# A nanobody on the surface of a BrnT family toxin

The binder covers a stretch of β-strands, neighbouring loops and the C-terminal helix of a BrnT family toxin from Sphingobium fuliginis. This surface mixes hydrophobic side chains with acidic ones. The structures are models, and computation alone decides whether a change strengthens binding, weakens it or leaves it intact.

Target sequence: MEVESDPAKDATNIAKHGVSLQAAERFDWDTALVVEDDRFDYGEMRFYAVGYIGDRLHTLIYADGSHEDAVRAISLWPSTRAEVKRYEA

Starting nanobody (VHH): QVQLQESGGGLVQAGGSLRLSCTYSGQSLSRYRMGWFRQAPGKERETVATIGLFFDTTQYADAVKGRFTISRDNAKDTVYLEMNSLKPEDTAVYYCASMRYYGTRLIIENWGQGTQVTVSS

Modelled complex:
């Protein structure tokens, strides 16, 4: 999966969470828990995913990329305890 | 072994009702988007209804809106399709499926074996 991101958002994500949005290129889609996030009108469809990057669960907010095999990463962080529990349930 | 098992199909007169069930064994269905699909003889398999994970978002084919209802019971690892006001055009083999996302693409993870629904006039 190719990952696209806004450099300004990537810089913010690194500062806030210590993780580059580009780390989502290593996201394990095969075991990820993914839902559509249609609770708000973002002007686009957004997705909420919990999945592994290496041996640690991460939460990824993303949208459709510029082409079929790409996603646009919006936020990425090490999953919270609550998110880990939801994944493991 | 992971398996989807449909039940509740059969022969029913037009205007009648049926309730299909699909039970997921071997794993919790709570991790999957679930759906019902159907295939009439000589036609391609088509989506009937889907239900999401977290927000219980439902989608229906136009041909079944207002007549069919999809629901899920995660405690029983079961998804249902309530079919009311059945028409001969609803005659098909009905398949349950589990789905997951790869990026923004929805991928069928598992298919059930199918259950025949026949609606006679």
């Amino acid at each position: 999966m190719e990952v696209e991101s806004d450099p300004a958002k990537d810089a913010t994500n690194i500062a806030k969470h210590g993780v580059s949005l580009q780390a989502a290129e290593r996201f394990d889609w095969d075991t990820a828990l993914v839902v559509e996030d249609d609770r708000f009108d973002y002007g686009e469809m957004r997705f909420y995913a919990v999945g592994y990057i290496g041996d640690r669960l991460h939460t990824l907010i993303y949208a459709d990329g510029s082409h079929e095999d790409a996603v646009r990463a919006i936020s990425l962080w090490p999953s919270t305890r609550a998110e880990v529990k939801r994944y493991e349930a | 072994q992971v398996q989807l098992q449909e039940s509740g199909g059969g022969l029913v007169q037009a205007g009648g009702s049926l309730r299909l069930s699909c039970t997921y064994s071997g794993q919790s269905l709570s991790r999957y988007r679930m759906g019902w699909f159907r295939q009439a003889p000589g036609k391609e398999r088509e989506t009937v209804a889907t239900i999401g994970l977290f927000f219980d978002t439902t989608q229906y084919a136009d041909a079944v809106k207002g007549r069919f209802t999809i629901s899920r019971d995660n405690a029983k690892d079961t998804v249902y399709l309530e079919m009311n006001s059945l028409k001969p055009e609803d005659t098909a083999v009905y398949y349950c499926a589990s789905m997951r996302y790869y990026g923004t693409r929805l991928i069928i993870e598992n298919w059930g074996q199918g259950t025949q629904v026949t609606v006679s006039s």

Numbering runs sequentially along each chain rather than following an antibody scheme. Of the nanobody's three binding loops, CDR1 and CDR2 lie against target Leu33, Val35 and the helix, while CDR3 spans the surface from target Trp29 to Asp64. Each round mutates the parent sequence, the best nanobody so far, and is compared with it.

## The three loops and their footprint

Round 1. What do R31H in CDR1 and F54I in CDR2 do?

Result: The prediction is essentially unchanged, and the parent stays. Like Arg31, histidine rests on target Leu33 and Tyr87 and hydrogen-bonds to the Tyr87 backbone, though the bond to target Thr31 disappears. Isoleucine, hydrophobic like Phe54, still covers target Val35 and Arg86.

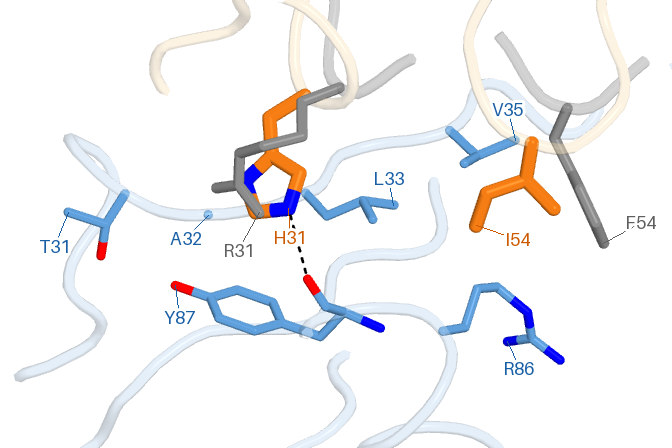
R31H and F54I near target Thr31, Leu33, Val35, Arg86 and Tyr87, with old side chains gray, new ones orange and target residues blue. Each close-up shows one of several predicted models, with close polar atoms joined by dashes; the discussion ignores those that don't recur across predictions.

Round 2. How does L53F in CDR2 fare with Y102N in CDR3?

Result: The pair scores far below the parent. Leu53 lies on target Leu33 and Val35, and Tyr102 on target Met1 and Trp29, but the mutant cannot be placed reliably. Extra bulk at 53 or the missing ring at 102 could be responsible.

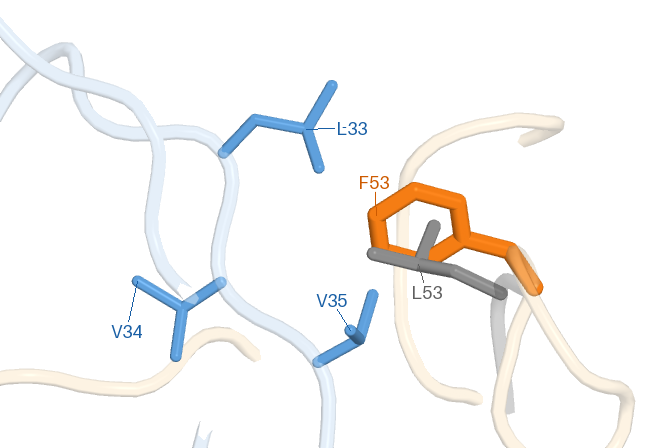
L53F beside target Leu33, Val34 and Val35.

Round 3. What follows from G103A and R105G, both in CDR3?

Result: The modelled interface deteriorates sharply. In the parent, the Gly103 backbone hydrogen-bonds to target Tyr62, and Arg105 forms a salt bridge with target Asp69. The mutant has no dependable binding position, perhaps because moving a flexible glycine changes the loop's shape.

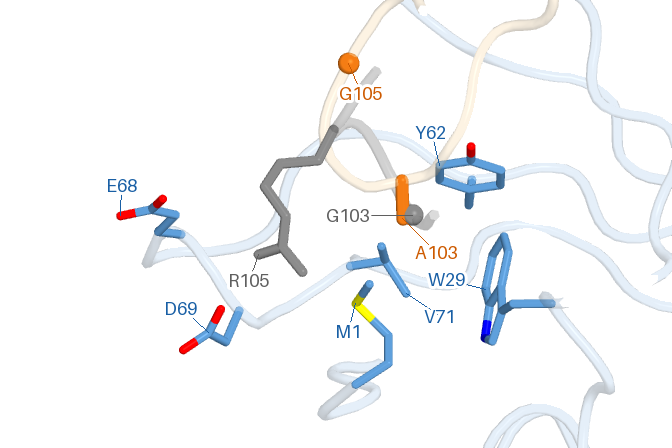
G103A and R105G with target Trp29, Tyr62, Glu68 and Asp69.

Round 4. What about F54Q with G103L?

Result: This design comes out behind in the prediction. Gln54 keeps phenylalanine's partners, target Val35 and Arg86. Leu103 preserves the bond to target Tyr62 and adds contact with Met1, Trp29 and Val71. However, binder Tyr102 leaves Met1, and binder Arg100 and Arg105 lose their salt bridges to target Asp30 and Asp69. Leucine may fit at its neighbours' expense.

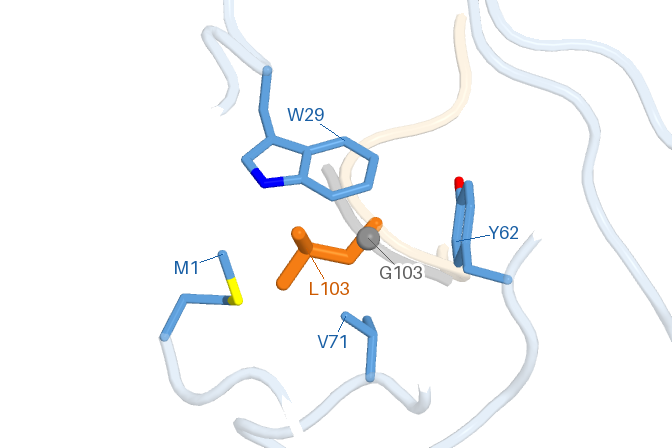
G103L among target Met1, Trp29, Tyr62 and Val71.

Round 5. How does CDR1 respond to R31N and R33D?

Result: The mutations are expected to reduce affinity. Asn31 retains target Leu33 but loses Tyr87 and both of arginine's hydrogen bonds. Asp33 gives up Arg33's salt bridge to target Glu36, plausibly an unwelcome neighbour for another acid. Both CDR3 salt bridges also disappear, and new contacts elsewhere do not compensate.

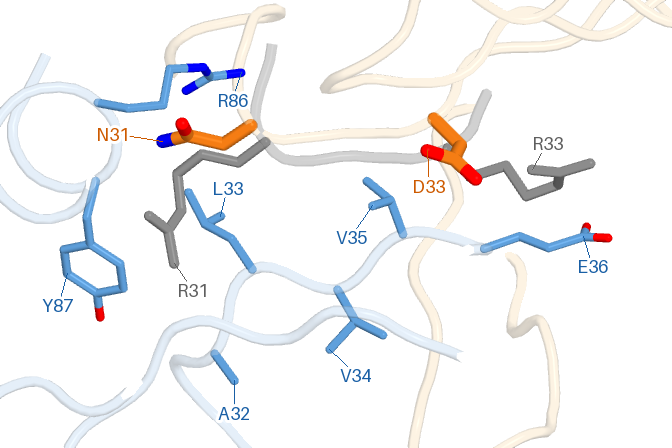
R31N and R33D near target Leu33, Glu36 and Tyr87.

Round 6. What happens with R31S and, in CDR3, T104Y?

Result: The design falls far behind in the prediction, with no trustworthy placement. Serine lacks Arg31's reach toward target Thr31 and Tyr87. Thr104 nestles among target Phe47, Tyr62 and Asp64, hydrogen-bonding to the last, and tyrosine may be too large there. Either mutation could be the cause.

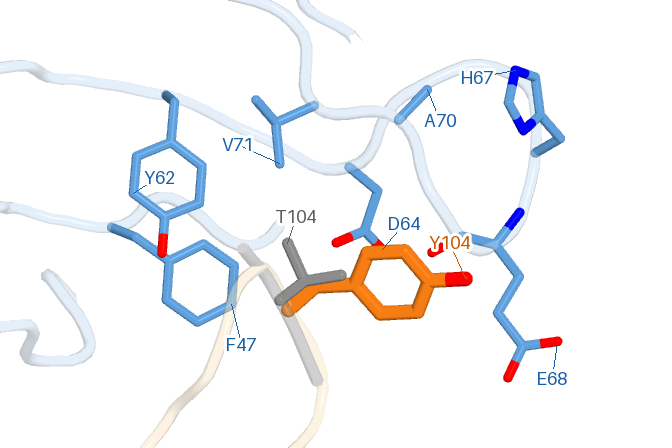
T104Y near target Phe47, Tyr62 and Asp64.

Round 7. What is the effect of R31T with R105Q?

Result: The modelled interface deteriorates. Thr31 keeps none of arginine's contacts, while Gln105 exchanges the salt bridge to target Asp69 for a hydrogen bond to the target's Glu68 backbone. The nanobody shifts, losing contacts with target Val35, Glu36 and Arg86, although binder Tyr32 picks up Val35.

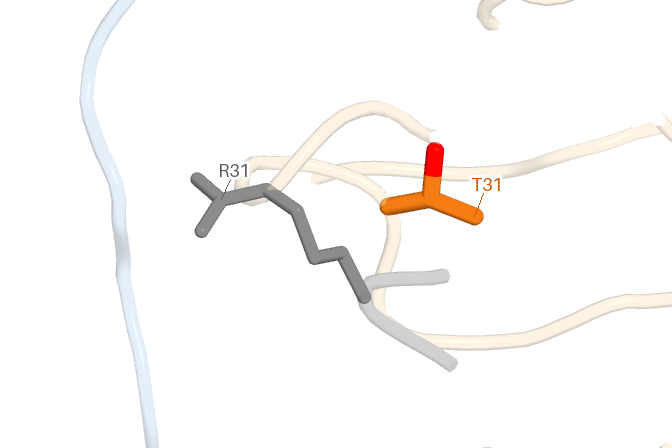
R31T, with the old binder laid onto the new pose and no target residue close enough to draw.

## CDR3 along the strands

Round 8. How do Y101L and G103S compare with the parent?

Result: They score far below it, and the model finds no convincing complex. Tyr101 covers target Val34, Glu36 and Phe47 and hydrogen-bonds to Glu36, which leucine's side chain cannot do. Serine replaces the glycine bonded to target Tyr62 and may restrict the loop.

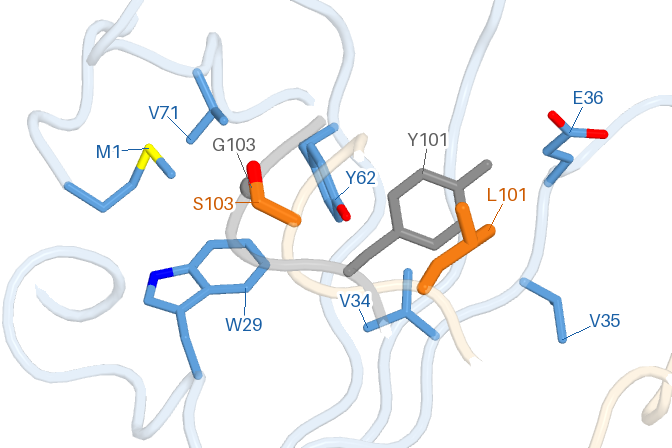
Y101L and G103S with target Val34, Glu36 and Tyr62.

Round 9. What do Y102T and R105S bring?

Result: Affinity is expected to drop. Thr102 only grazes target Met1 and Trp29, where tyrosine offers a broad ring, and Ser105 loses the link to target Asp69. Binder Phe54 and Thr57 gain contacts, apparently too little to make up the difference.

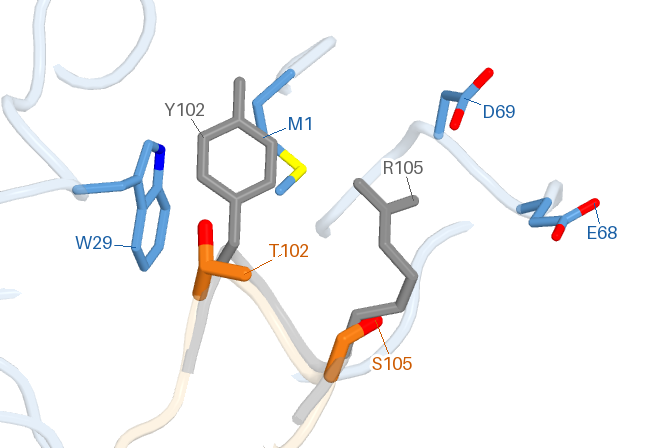
Y102T and R105S near target Met1, Trp29 and Asp69.

Round 10. What changes with F55H in CDR2 and T104S?

Result: The design scores level with the parent, which is retained. Phe55 only brushes target Val35, so histidine has little to lose. Ser104 no longer reaches target Tyr62 but keeps Phe47 and the hydrogen bond to Asp64, suggesting that a small hydroxyl side chain suffices.

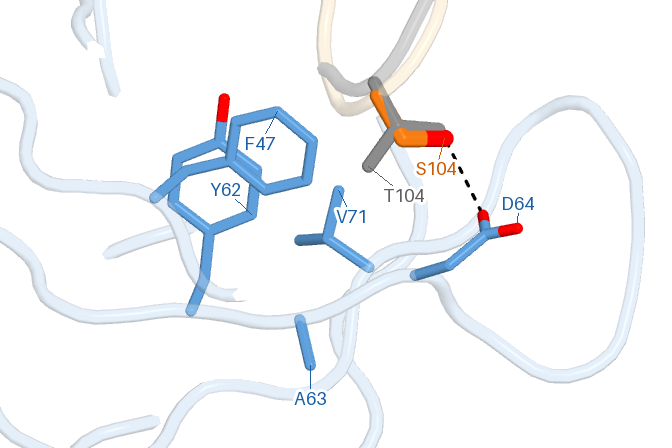
T104S beside target Phe47, Tyr62 and Asp64.

## Around the hydrophobic strand patch

Round 11. What comes of R33Q with I108Y in CDR3?

Result: The pair comes out ahead in the prediction and enters the parent sequence. Gln33 drops the salt bridge to target Glu36, and position 108 makes no lasting target contact before or after. Both CDR3 salt bridges vanish too, while binder Phe54 gains target Tyr48 and Val50. That added packing may help, but the mutated residues' own contacts do not explain the gain.

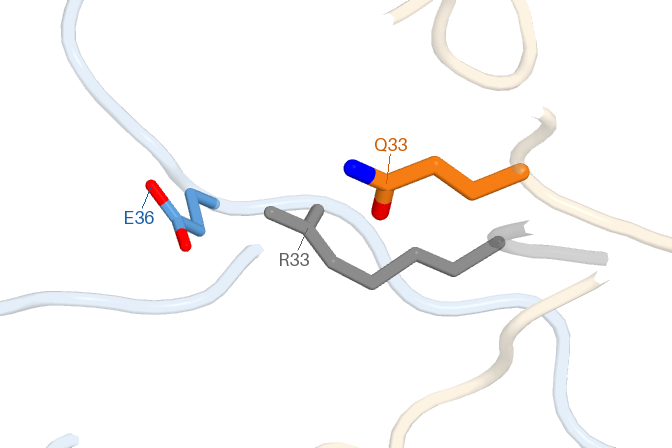
R33Q near target Glu36.

Round 12. How do S30D in CDR1 and F54R perform?

Result: They score below the new parent. Phe54 covers target Leu33, Val35, Tyr48, Val50 and Arg86 and bonds to the Arg86 backbone. Arginine holds none of these, and its charge probably suits neither the hydrophobic patch nor Arg86. Asp30 loses serine's faint touch on target Ala89. The CDR3 salt bridges return without rescuing the design.

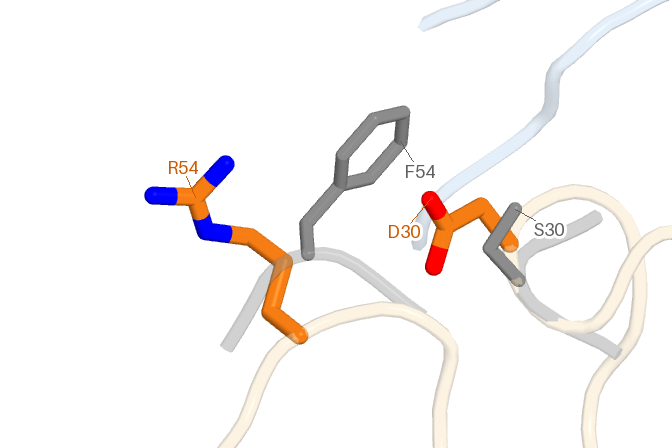
F54R and S30D, with the old binder laid onto the new pose and no target residue close enough to draw.

Round 13. What if CDR2 takes G52A and F54A?

Result: The modelled interface improves, and both mutations carry forward. Unlike glycine, Ala52 just reaches target Val35. Ala54 covers less than phenylalanine but keeps target Leu33, Arg86 and the backbone hydrogen bond. Binder Phe55 gains Leu33 and binder Arg31 gains target Tyr87, while binder Leu53 loses its contacts. The alanines may let the loop settle differently.

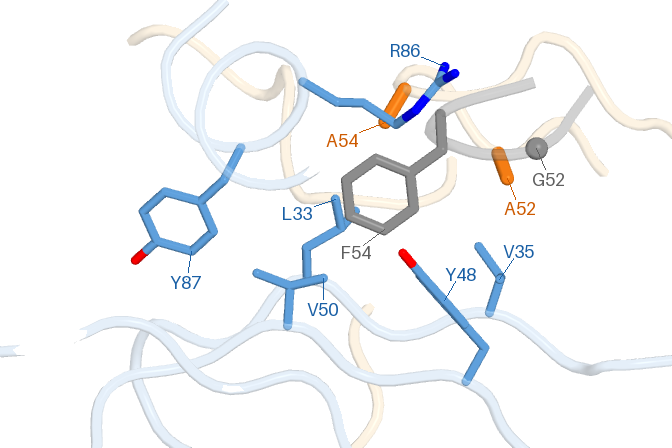
G52A and F54A near target Leu33, Val35, Tyr48 and Arg86.

Round 14. Where does F55W with Y102N lead?

Result: A large reduction in affinity is expected. Trp55 keeps phenylalanine's partners, target Leu33, Val35, Tyr48 and Arg86, whereas Asn102 all but leaves target Met1 and Trp29. Y102N, also present in round 2, is the likelier cause, although it is never tested alone.

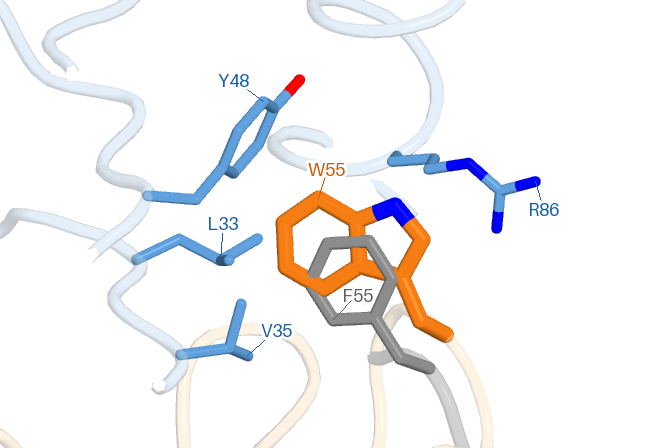
F55W against target Leu33, Val35, Tyr48 and Arg86.

## The acidic residues and the helix end

Round 15. How does CDR3 handle R100Y and T104R?

Result: The mutant scores below the parent. Tyr100 loses arginine's salt bridge to target Asp30 and its hydrogen bond to the target's Trp29 backbone. Arg104 pairs with target Asp64 and reaches His67 and Glu68, but abandons Phe47 and Tyr62. A new charge pair may not repay that lost packing.

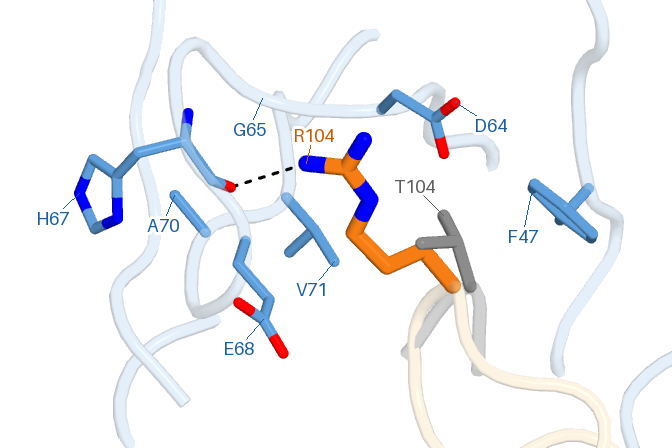
T104R near target Phe47, Asp64, His67 and Glu68.

Round 16. What do S30R and L53P do together?

Result: They are expected to enhance affinity, and both join the parent sequence. Arg30 keeps serine's hydrogen bond to the backbone of target Ala89 and also lies against that residue. Pro53 restores the contact with target Leu33 and Val35 that Leu53 has lost, and may stiffen CDR2. Binder Arg31 regains its bond to target Tyr87, although binder Phe55 and Arg100 each shed a contact.

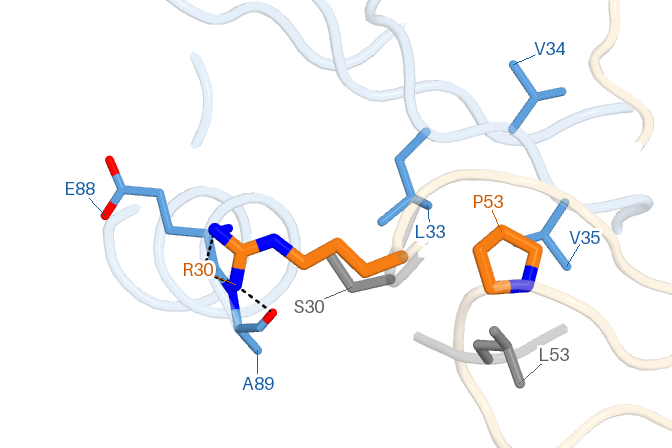
S30R and L53P near target Leu33, Val35, Glu88 and Ala89.

Round 17. What is the outcome of R100E with Y101I?

Result: The modelled interface deteriorates severely. Glu100 loses the salt bridge to target Asp30 and may be repelled by it. Ile101 keeps target Val34 and Phe47 and adds Val35, but lacks tyrosine's hydrogen bond to Glu36. Hydrophobic contact alone may be insufficient at 101.

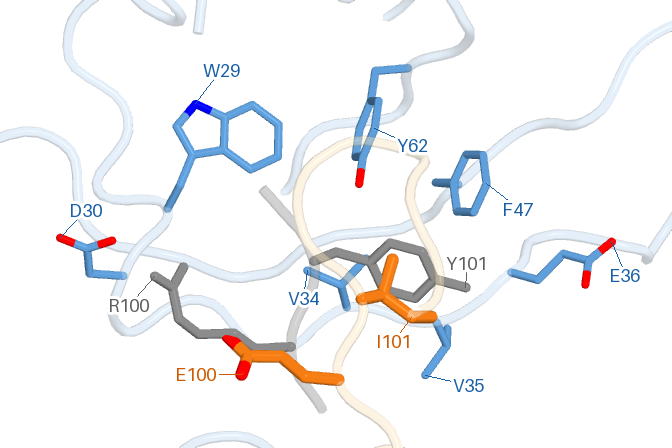
R100E and Y101I with target Asp30, Val34, Glu36 and Phe47.

Round 18. How do R31K and Y102V compare?

Result: They come out behind in the prediction. Lys31 keeps the charge and still touches target Tyr87, but loses Leu33 and both backbone hydrogen bonds, so charge alone seems not to reproduce arginine's role. Val102 retains target Trp29 but gives up tyrosine's packing and hydrogen bond with Met1.

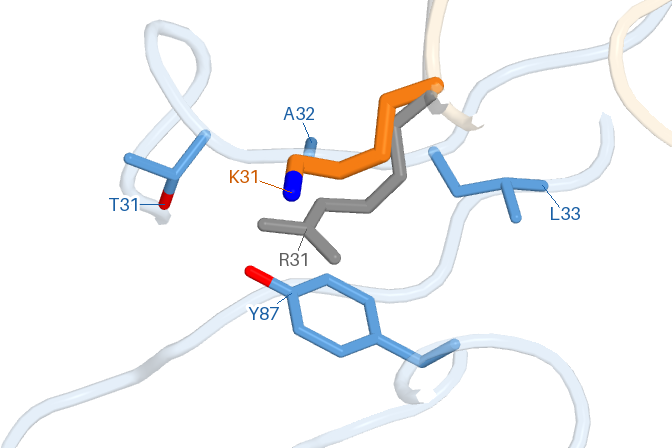
R31K near target Thr31, Leu33 and Tyr87.

Round 19. What about P53W with T104N?

Result: The pair scores below the parent. Trp53 leaves target Leu33 and Val35, perhaps too bulky for proline's place. Asn104 still hydrogen-bonds to target Asp64 but trades Phe47 and Tyr62 for Ala70 and Val71. Binder Arg30 also lets go of target Ala89.

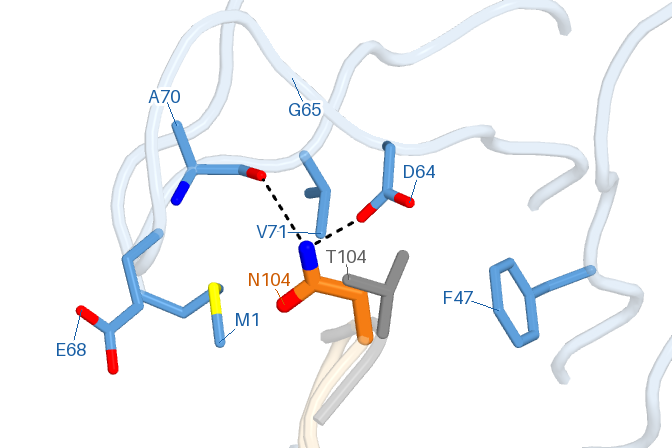
T104N near target Phe47, Asp64, Ala70 and Val71.

## What this target wants from a binder

The best design comes from round 16 and carries S30R, R33Q, G52A, L53P, F54A and I108Y. It scores far above the starting nanobody, with a confidently predicted interface.

Final sequence: QVQLQESGGGLVQAGGSLRLSCTYSGQSLRRYQMGWFRQAPGKERETVATIAPAFDTTQYADAVKGRFTISRDNAKDTVYLEMNSLKPEDTAVYYCASMRYYGTRLIYENWGQGTQVTVSS

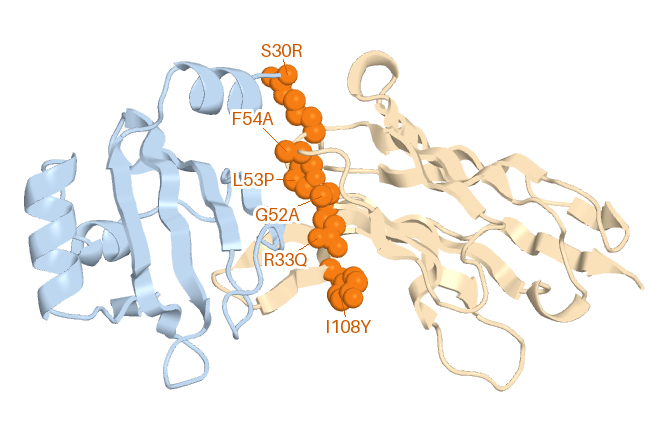
The final complex, with the target pale blue, the binder pale orange and side chains that differ from the start as orange spheres.

Because the mutations come in pairs, preferences at single positions are inferences. In CDR3, the predictions favor Tyr101 to cover target Val34 and Phe47 while bonding to Glu36, and Tyr102 to cover target Met1 and Trp29. They favor glycine at 103 against target Tyr62, threonine or serine at 104 beside target Phe47 and Asp64, and arginine at 100 facing target Asp30.

In CDR1, they favor Arg30 on target Ala89 and Arg31 against target Thr31, Leu33 and Tyr87, with histidine apparently tolerated at 31. In CDR2, compact Ala52, Pro53 and Ala54, followed by aromatic Phe55, suit target Leu33, Val35, Tyr48 and Arg86. The starting salt bridges from binder positions 33 and 105 appear dispensable.

The predictions argue against shrinking either CDR3 tyrosine, replacing Gly103, putting large side chains at 53 or 104, shortening 31 to a small polar residue, placing arginine at 54, or introducing acids at 30, 33 or 100.